The target is a response regulator receiver protein from Caulobacter, possibly just one domain of it. The binder is a nanobody, whose binding loops are called CDR1, CDR2 and CDR3.

Target sequence: MSQAPPVRAPRVLVLDQDAAVRQALCFSLGLEGYGVEPFGDAESFVNRLQAGGVDAVIIGHAPPAIAGPPMAKAARYAGDDIAILMTATHPAADLRRAARRDGVSLIEKPLMGDALPQALEAALRGVVDAQRPGLDR

Starting nanobody: EVQLLESGGGLVQPGGSLRLSCAASGRGSSPLFMAWFRQAPGKERELVSEIIGDDLTYYADSVKGRFTISRDNSKNTLYLQMNSLKPEDTAVYYCNAFASVRGRQKDYWGQGTLVTVSS

Folding the sequences together gives this model.
């Protein structure tokens, strides 16, 4: 049980059409120690995913501008070790079912108190637990 | 509107290779999500491979290691390189794009190209 290598700040991509939401999340999650990168459109978000080094994504589901499920799929294709969170206002039952099926943490807007930071921390811990060494994957 | 036109299908012996092409045109002719599906006689259409952006790829287990999806955005063309073909790869292959048009998310489909793998 030797010393683990230094842990860099988790890299979190925020995709949301609303600039105020992007700014608020960059600020609040930055205070929690996350390295946050904001995106306002699907193309720039996908381009960033391709470059790697992403630990989590937070996707603001707001069709037609941003459809959450396709963006979650893009993150899944980018890596099994990426925690995927989605925010939505009044999510329909089919969105809730898809999120459960696909391992996506769904948080209902409006974002109250510590709900999103707690969900993010929990999602990142879930990825770490699933990646524990010593067993065939 | 996105219009997709496949080409490159044909008859090939087992173990052979084919390269399918799908030319995309129209508004949004470089869709972020593109894919190949196939439909064998009497079976449901199935996803073969998908590419999101330039590099985020998926392959069905049945084709992994044998098929390669790629795209060339300067030509607005999607490709499927199919190597080590088997009789079970016989199907009509369809190009698919998933794009937002007039504020709606829509699937667009080509007319298909037939691949026959037979002795």
């Amino acid at each position: 049980m030797s010393q683990a290598p230094p842990v860099r700040a988790p890299r979190v991509l925020v995709l949301d059409q609303d600039a105020a939401v992007r700014q608020a999340l960059c600020f609040s999650l930055g205070l929690e120690g996350y390295g946050v990168e904001p995106f306002g459109d699907a193309e720039s978000f996908v381009n960033r995913l391709q470059a790697g080094g992403v630990d989590a994504v937070i996707i603001g589901h707001a069709p037609p501008a941003i459809a959450g499920p396709p963006m979650a799929k893009a993150a899944r294709y980018a890596g099994d070790d990426i925690a995927i969170l989605m925010t939505a206002t009044h999510p329909a039952a089919d969105l809730r079912r898809a999120a459960r099926r696909d391992g996506v943490s769904l948080i209902e807007k409006p974002l109250m108190g510590d709900a999103l930071p707690q969900a993010l921390e929990a999602a990142l811990r879930g990825v770490v637990d699933a990646q524990r060494p010593g067993l065939d994957r | 509107e996105v219009q997709l036109l496949e080409s490159g299908g044909g008859l090939v012996q087992p173990g052979g290779s084919l390269r399918l092409s799908c030319a995309a045109s129209g508004r949004g002719s470089s869709p972020l999500f593109m894919a190949w599906f196939r439909q064998a006689p009497g079976k449901e259409r199935e996803l073969v491979s998908e590419i999101i952006g330039d590099d985020l790829t998926y392959y069905a287990d049945s084709v992994k290691g044998r098929f390669t999806i790629s795209r060339d955005n300067s030509k607005n063309t999607l490709y499927l390189q199919m190597n080590s073909l088997k009789p079970e790869d016989t199907a009509v292959y369809y190009c698919n794009a998933f794009a937002s048009v007039r504020g709606r998310q829509k699937d667009y489909w080509g007319q298909g190209t037939l691949v026959t793998v037979s002795s």

The site is mostly helical. One stretch of the target supplies Ala42, Glu43, Val46, Leu49 and Gln50, and another supplies Pro70, Met71, Lys73, Ala74, Tyr77 and Ala78. A loop from Pro64 to Ala67 completes the surface. Residues are numbered sequentially along each chain, with no antibody numbering scheme.

All structures and binding outcomes here are computed predictions, not measurements. Each mutant is built on the running best and compared with it, beginning with the starting nanobody.

## Mutant 1: positions 50, 53, 100 and 103

Are Glu50 to Ile, Gly53 to Glu, Ser100 to Ala and Gly103 to Val together likely to strengthen binding?

Result: No, they are predicted to weaken it greatly.

In the starting nanobody, Glu50 of CDR2 forms a salt bridge with target Lys73 and both hydrogen-bonds to and rests against target Tyr77. The other three positions make little or no contact. The mutant cannot be placed reliably on the target. Isoleucine offers neither charge nor a side-chain hydrogen bond, which is a plausible cause, though the four changes cannot be separated.

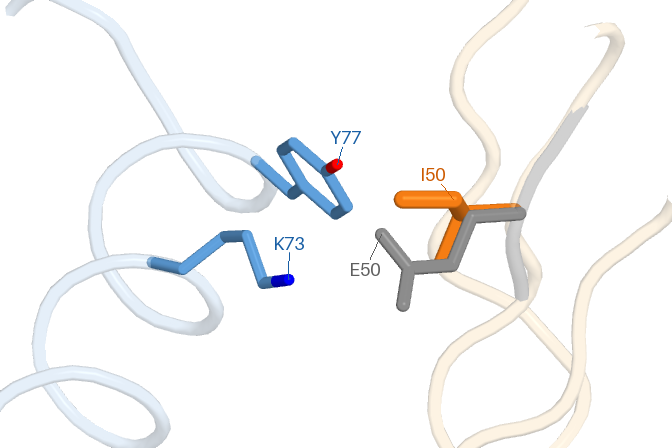
Glu50 to Ile laid onto the earlier pose, with the old side chain gray, the new one orange and target Lys73 and Tyr77 blue. Each close-up shows one of several predicted models, with close polar atoms joined by dashes; the discussion ignores those that don't recur across predictions.

## Mutant 2: positions 58 and 100

Is binding worse or better with Tyr58 to Ile and Ser100 to Phe?

Result: Far worse, according to the prediction.

Tyr58 in CDR2 lies against target Tyr77, while Ser100 in CDR3 has no lasting contact. No dependable binding arrangement emerges for the mutant. Losing the aromatic pairing could be responsible, as could adding a bulky ring to CDR3.

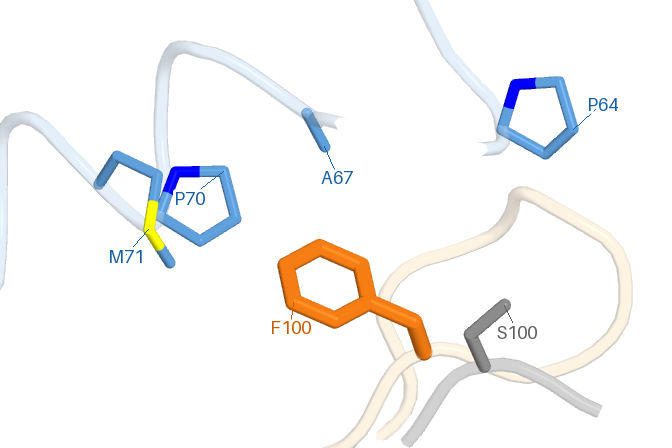
Ser100 to Phe, with target Pro64, Ala67, Pro70 and Met71.

## Mutant 3: position 52

If I change Ile52 to Trp, does binding go down?

Result: Yes, predicted binding drops steeply.

Ile52 of CDR2 nestles among target Val46, Lys73, Ala74 and Tyr77, touching both helical stretches. With tryptophan, the nanobody has no convincing placement. The double ring is probably too large for this space.

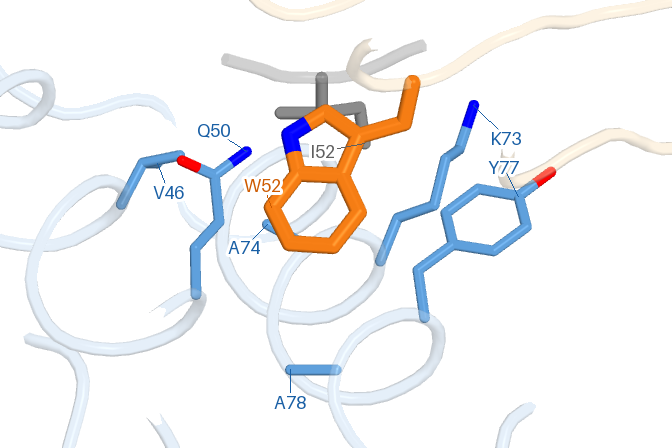
Ile52 to Trp, with target Val46, Gln50, Lys73, Ala74, Tyr77 and Ala78.

## Mutant 4: positions 56 and 98

Are Leu56 to Phe and Phe98 to Ile likely to strengthen binding?

Result: No, the pair is expected to weaken it severely.

Leu56 in CDR2 fits against target Leu49, Gln50, Ala74 and Ala78, and Phe98 in CDR3 covers target Pro70. Both replacements are hydrophobic, yet the modelled complex becomes too uncertain to assign contacts. Shape seems to matter at one or both positions.

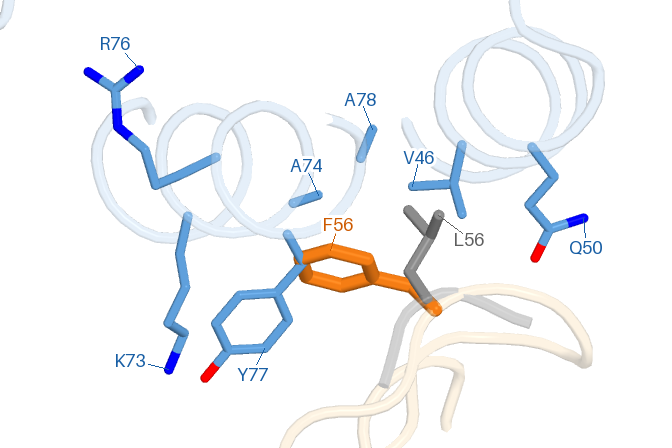
Leu56 to Phe laid onto the earlier pose, with target residues including Gln50, Ala74, Tyr77 and Ala78.

## Mutant 5: positions 54 and 56

Is binding worse or better with Asp54 to Gly and Leu56 to Phe?

Result: Worse, as modelled.

Asp54 in CDR2 has a backbone hydrogen bond with target Gln50, which glycine only grazes. The nanobody's Phe56 trades target Ala74 for Tyr77. Its Leu32 and Ile52 both lose target Val46, and Ile52 also loses target Lys73.

There are gains: Ile52 makes a backbone hydrogen bond with target Gln50, and Arg104 and Gln105 of CDR3 add contacts with target Pro64. These apparently do not make up for the lost packing on the helices.

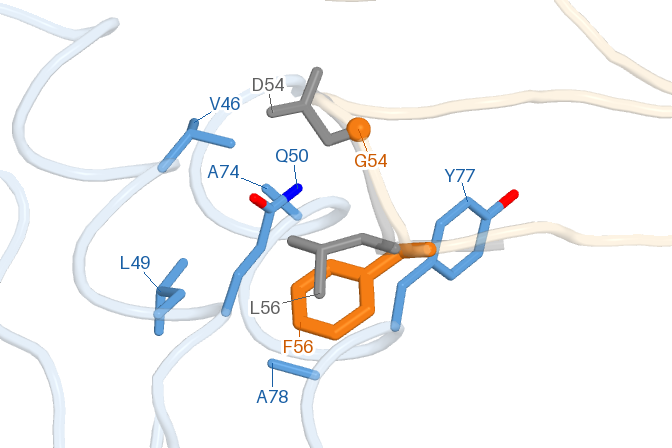
Leu56 to Phe and Asp54 to Gly, with target Val46, Leu49, Gln50, Ala74, Tyr77 and Ala78.

## Mutant 6: positions 32, 55, 58 and 103

If I introduce Leu32 to Ala, Asp55 to Leu, Tyr58 to Leu and Gly103 to Met, does binding go down?

Result: Yes, it is predicted to fall a long way.

Leu32 in CDR1 normally meets target Ala42 and Val46. In CDR2, Asp55 engages target Gln50 and Tyr58 meets target Tyr77, while Gly103 in CDR3 just brushes target Pro64. With all three loops altered and no trustworthy pose to inspect, no single change can be blamed.

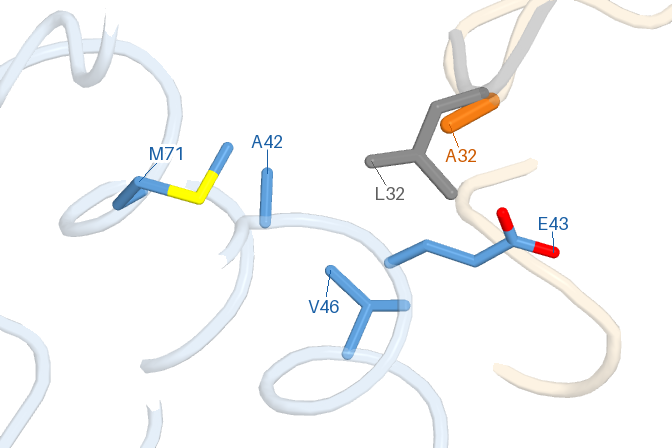
Leu32 to Ala laid onto the earlier pose, with target Ala42, Glu43, Val46 and Met71.

## Mutant 7: position 32

Is Leu32 to Ser likely to strengthen binding?

Result: No, computed binding is much weaker.

This CDR1 change alone leaves the nanobody without a clear placement. Serine is short and polar, so it presumably cannot cover the hydrophobic patch at target Ala42 and Val46 as leucine does.

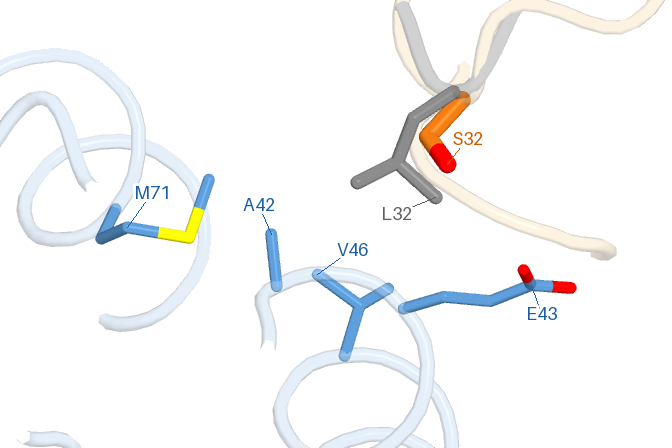
Leu32 to Ser laid onto the earlier pose, with target Ala42, Glu43, Val46 and Met71.

## Mutant 8: position 100

Is binding worse or better with Ser100 to Pro?

Result: Worse, in the prediction.

The serine has no consistent partner on the target, and proline only skims target Met71. These contacts do not explain the decline, though proline's rigid backbone may restrict CDR3 unfavorably.

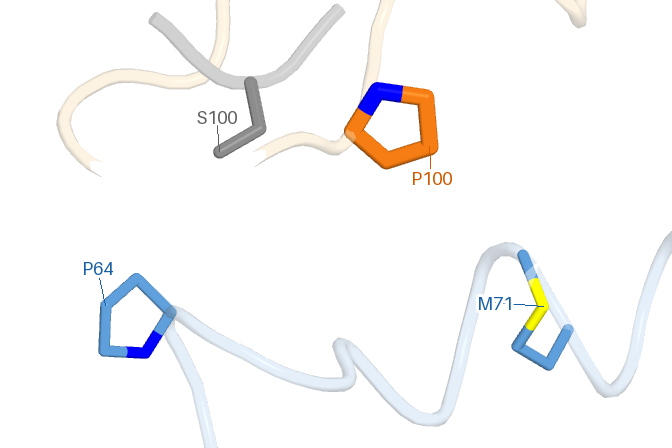
Ser100 to Pro, with target Pro64 and Met71.

## Mutant 9: position 106

If I change Lys106 to Gln, does binding go down?

Result: No, predicted binding goes up.

Neither residue at this CDR3 position makes sustained contact with the target, so there is no direct explanation. Removing a positive charge might act indirectly on the loop. Gln106 is carried forward in the new running best.

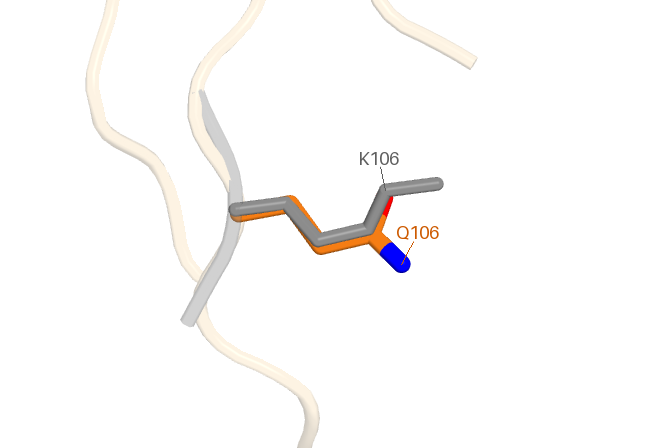
Lys106 to Gln, with no target residue near enough to draw.

## Mutant 10: positions 32, 33, 54 and 98

Are Leu32 to Ile, Phe33 to Leu, Asp54 to Gly and Phe98 to Trp likely to strengthen binding?

Result: No, they are predicted to weaken it sharply.

Phe33 in CDR1 lies across target Pro70, Met71 and Lys73. The nanobody's Phe98 shares that proline, its Leu32 covers target Ala42 and Val46, and its Asp54 bonds with target Gln50. The mutant yields no reliable complex. Reshaping three hydrophobic side chains may spoil the fit, and the flexible glycine could contribute too.

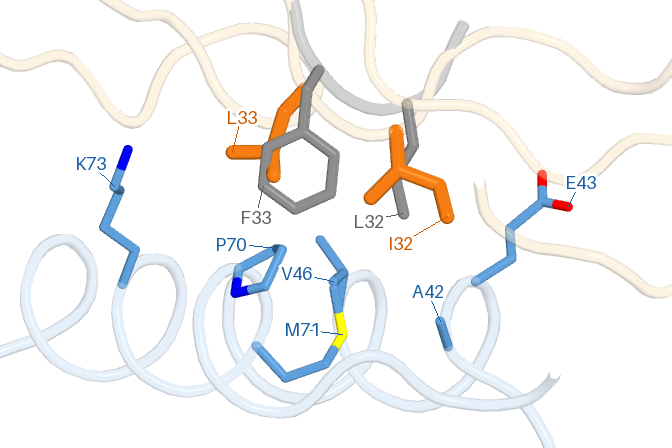
Leu32 to Ile and Phe33 to Leu, with target Ala42, Glu43, Val46, Pro70, Met71 and Lys73.

## Mutant 11: position 55

Is binding worse or better with Asp55 to Ser?

Result: Worse, as computed.

Serine keeps this CDR2 position's backbone hydrogen bond with target Gln50 and replaces aspartate's packing there with a further hydrogen bond. Meanwhile, the nanobody's Phe33 loses contact with target Lys73. In this setting, the new bond seems not to repay the lost packing.

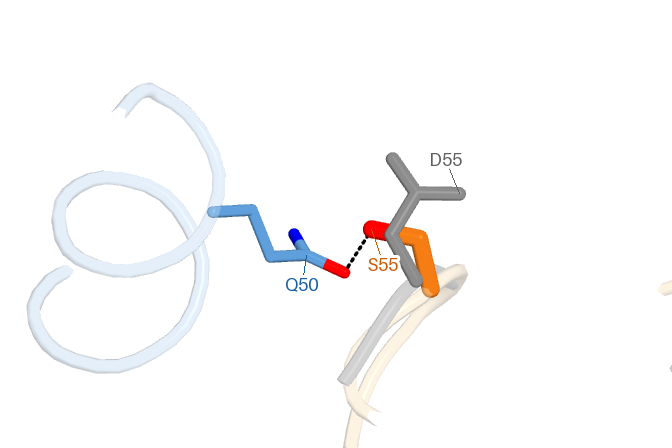
Asp55 to Ser, with target Gln50.

## Mutant 12: positions 33 and 56

If I introduce Phe33 to Met and Leu56 to Tyr, does binding go down?

Result: Yes, a large drop is predicted.

A flexible chain replaces the CDR1 ring on target Pro70, Met71 and Lys73, and a larger, polar-tipped ring replaces the CDR2 leucine beside target Ala74 and Ala78. The resulting pose is too doubtful to interpret, and either change could disturb the fit.

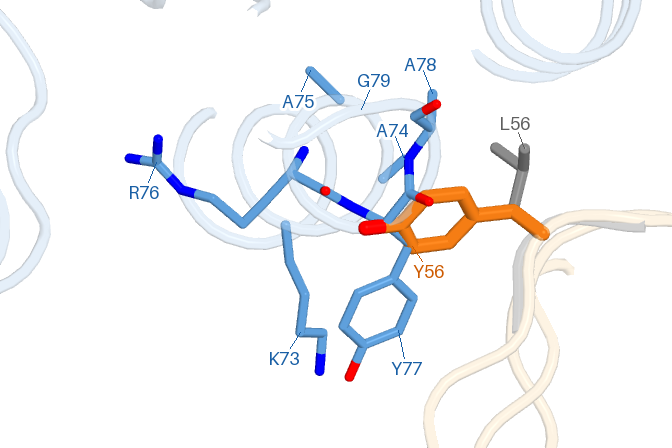
Leu56 to Tyr laid onto the earlier pose, with target Lys73 through Gly79.

## Mutant 13: positions 54 and 55

Are Asp54 to Ser and Asp55 to Ser likely to strengthen binding?

Result: No, the predicted effect is about neutral.

Both CDR2 serines retain backbone hydrogen bonds with target Gln50. Ser54 adds a hydrogen bond to it, while position 55 stops packing against it. Since Asp55 to Ser fares worse alone, Ser54 may be compensating. Neither change is kept from this mutant.

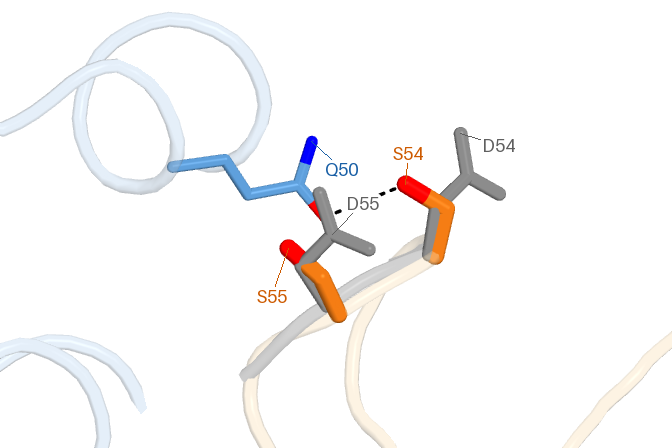
Asp54 to Ser and Asp55 to Ser, with target Gln50.

## Mutant 14: position 54

Is binding worse or better with Asp54 to Ser alone?

Result: Neither; modelled binding is about the same.

Serine again preserves the backbone hydrogen bond and adds another to target Gln50. Such bonds compete with water, which may be why this one brings no clear gain. The running best stays as it is.

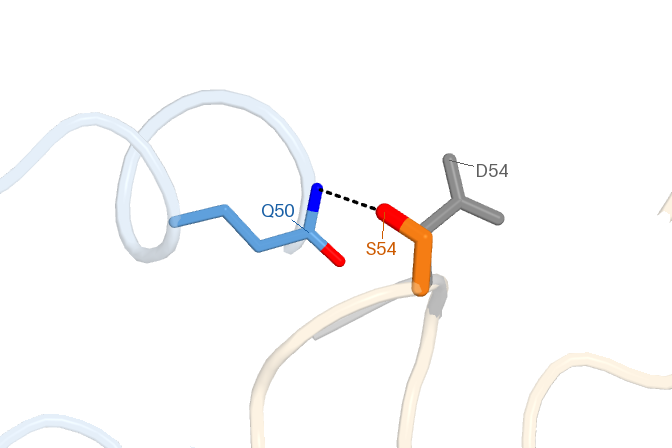
Asp54 to Ser, with target Gln50.

## Mutant 15: positions 52 and 54

If I combine Ile52 to Leu with Asp54 to Ser, does binding go down?

Result: No, it is predicted to go up.

In CDR2, Leu52 keeps target Val46, Ala74 and Tyr77 but releases Lys73, and Ser54 keeps the backbone bond with target Gln50. In CDR1, Leu32 gains target Glu43, while Phe33 gains target Ala74 and Tyr77 and leaves Met71. The nanobody's Asp55 loses its backbone bond with target Gln50, and its Leu56 loses target Leu49.

Because Ser54 alone is neutral, leucine probably drives the gain, by itself or with the serine. It is the same size as isoleucine but branches differently, which may let CDR1 settle more snugly. Both changes join the running best.

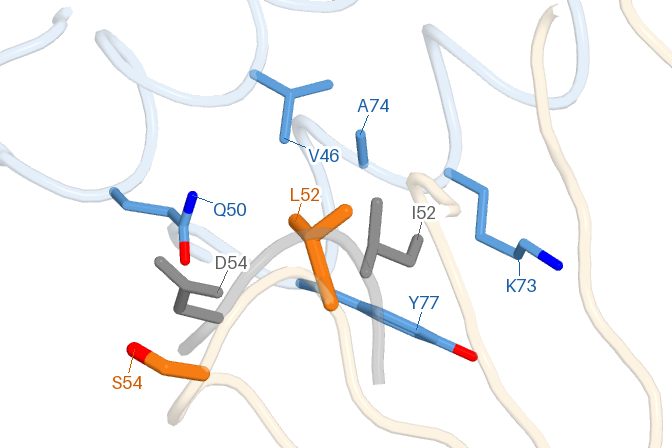
Ile52 to Leu and Asp54 to Ser, with target Val46, Gln50, Lys73, Ala74 and Tyr77.

## Mutant 16: positions 30, 31, 55 and 102

Are Ser30 to Gly, Pro31 to Ile, Asp55 to Ser and Arg102 to Asn likely to strengthen binding?

Result: Yes, stronger binding is predicted.

By now Asp55 in CDR2 hardly reaches target Gln50, so serine supplies a hydrogen bond with little packing to lose. That may be why a change that hurt earlier is accommodated here. Gly30 in CDR1 picks up a faint contact with target Glu43, while nanobody positions 31 and 102 have no steady partner before or after. Loop flexibility may also play a part. The credit belongs to the group, and all four changes are kept.

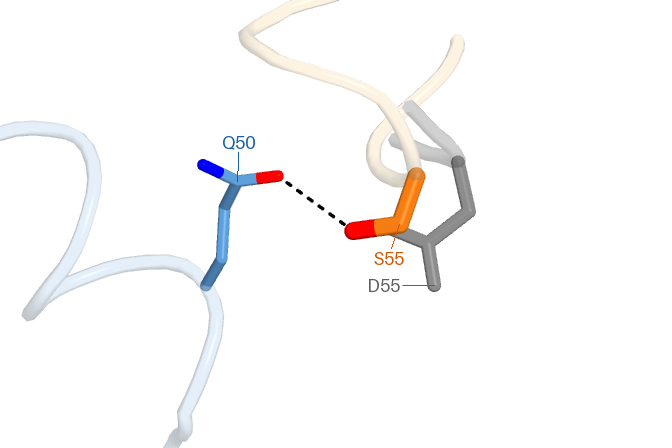
Asp55 to Ser, with target Gln50.

## The overall best design

Mutant 16 is the overall best, with predicted binding far better than at the start and a confidently modelled interface. It carries Ser30 to Gly, Pro31 to Ile, Ile52 to Leu, Asp54 to Ser, Asp55 to Ser, Arg102 to Asn and Lys106 to Gln.

Final nanobody: EVQLLESGGGLVQPGGSLRLSCAASGRGSGILFMAWFRQAPGKERELVSEILGSSLTYYADSVKGRFTISRDNSKNTLYLQMNSLKPEDTAVYYCNAFASVNGRQQDYWGQGTLVTVSS

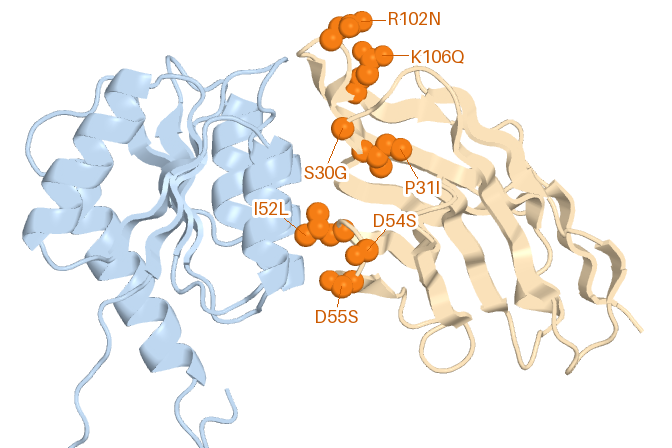
The whole final complex, with the target pale blue, the nanobody pale orange and side chains that differ from the start as orange spheres.

## What this target wants

The predictions favor medium-sized hydrophobic side chains against the helices. The nanobody's Leu32 covers target Ala42, Glu43 and Val46, its Leu52 spans target Val46, Ala74 and Tyr77, and its Leu56 meets target Gln50, Tyr77 and Ala78. The binder's aromatic rings complete the packing, with Phe33 and Phe98 on target Pro70, and Phe33 and Tyr58 on target Tyr77.

Among polar contacts, the favored design keeps its acidic Glu50 opposite target Lys73 and Tyr77, and places small serines at 54 and 55 beside target Gln50. Its Arg104 rests on target Pro64, and its Gln105 hydrogen-bonds along that target loop's backbone, though neither position is varied here.

The clearest things to avoid in the binder are serine at 32, tryptophan at 52 and proline at 100. Aromatic residues at 56 and replacements of Phe33, Glu50, Tyr58 or Phe98 also appear only in mutants predicted to bind worse, but always alongside other changes, so those warnings are less certain. Serine at 55 depends on its neighbors, and the predictions favor it only as part of a combination.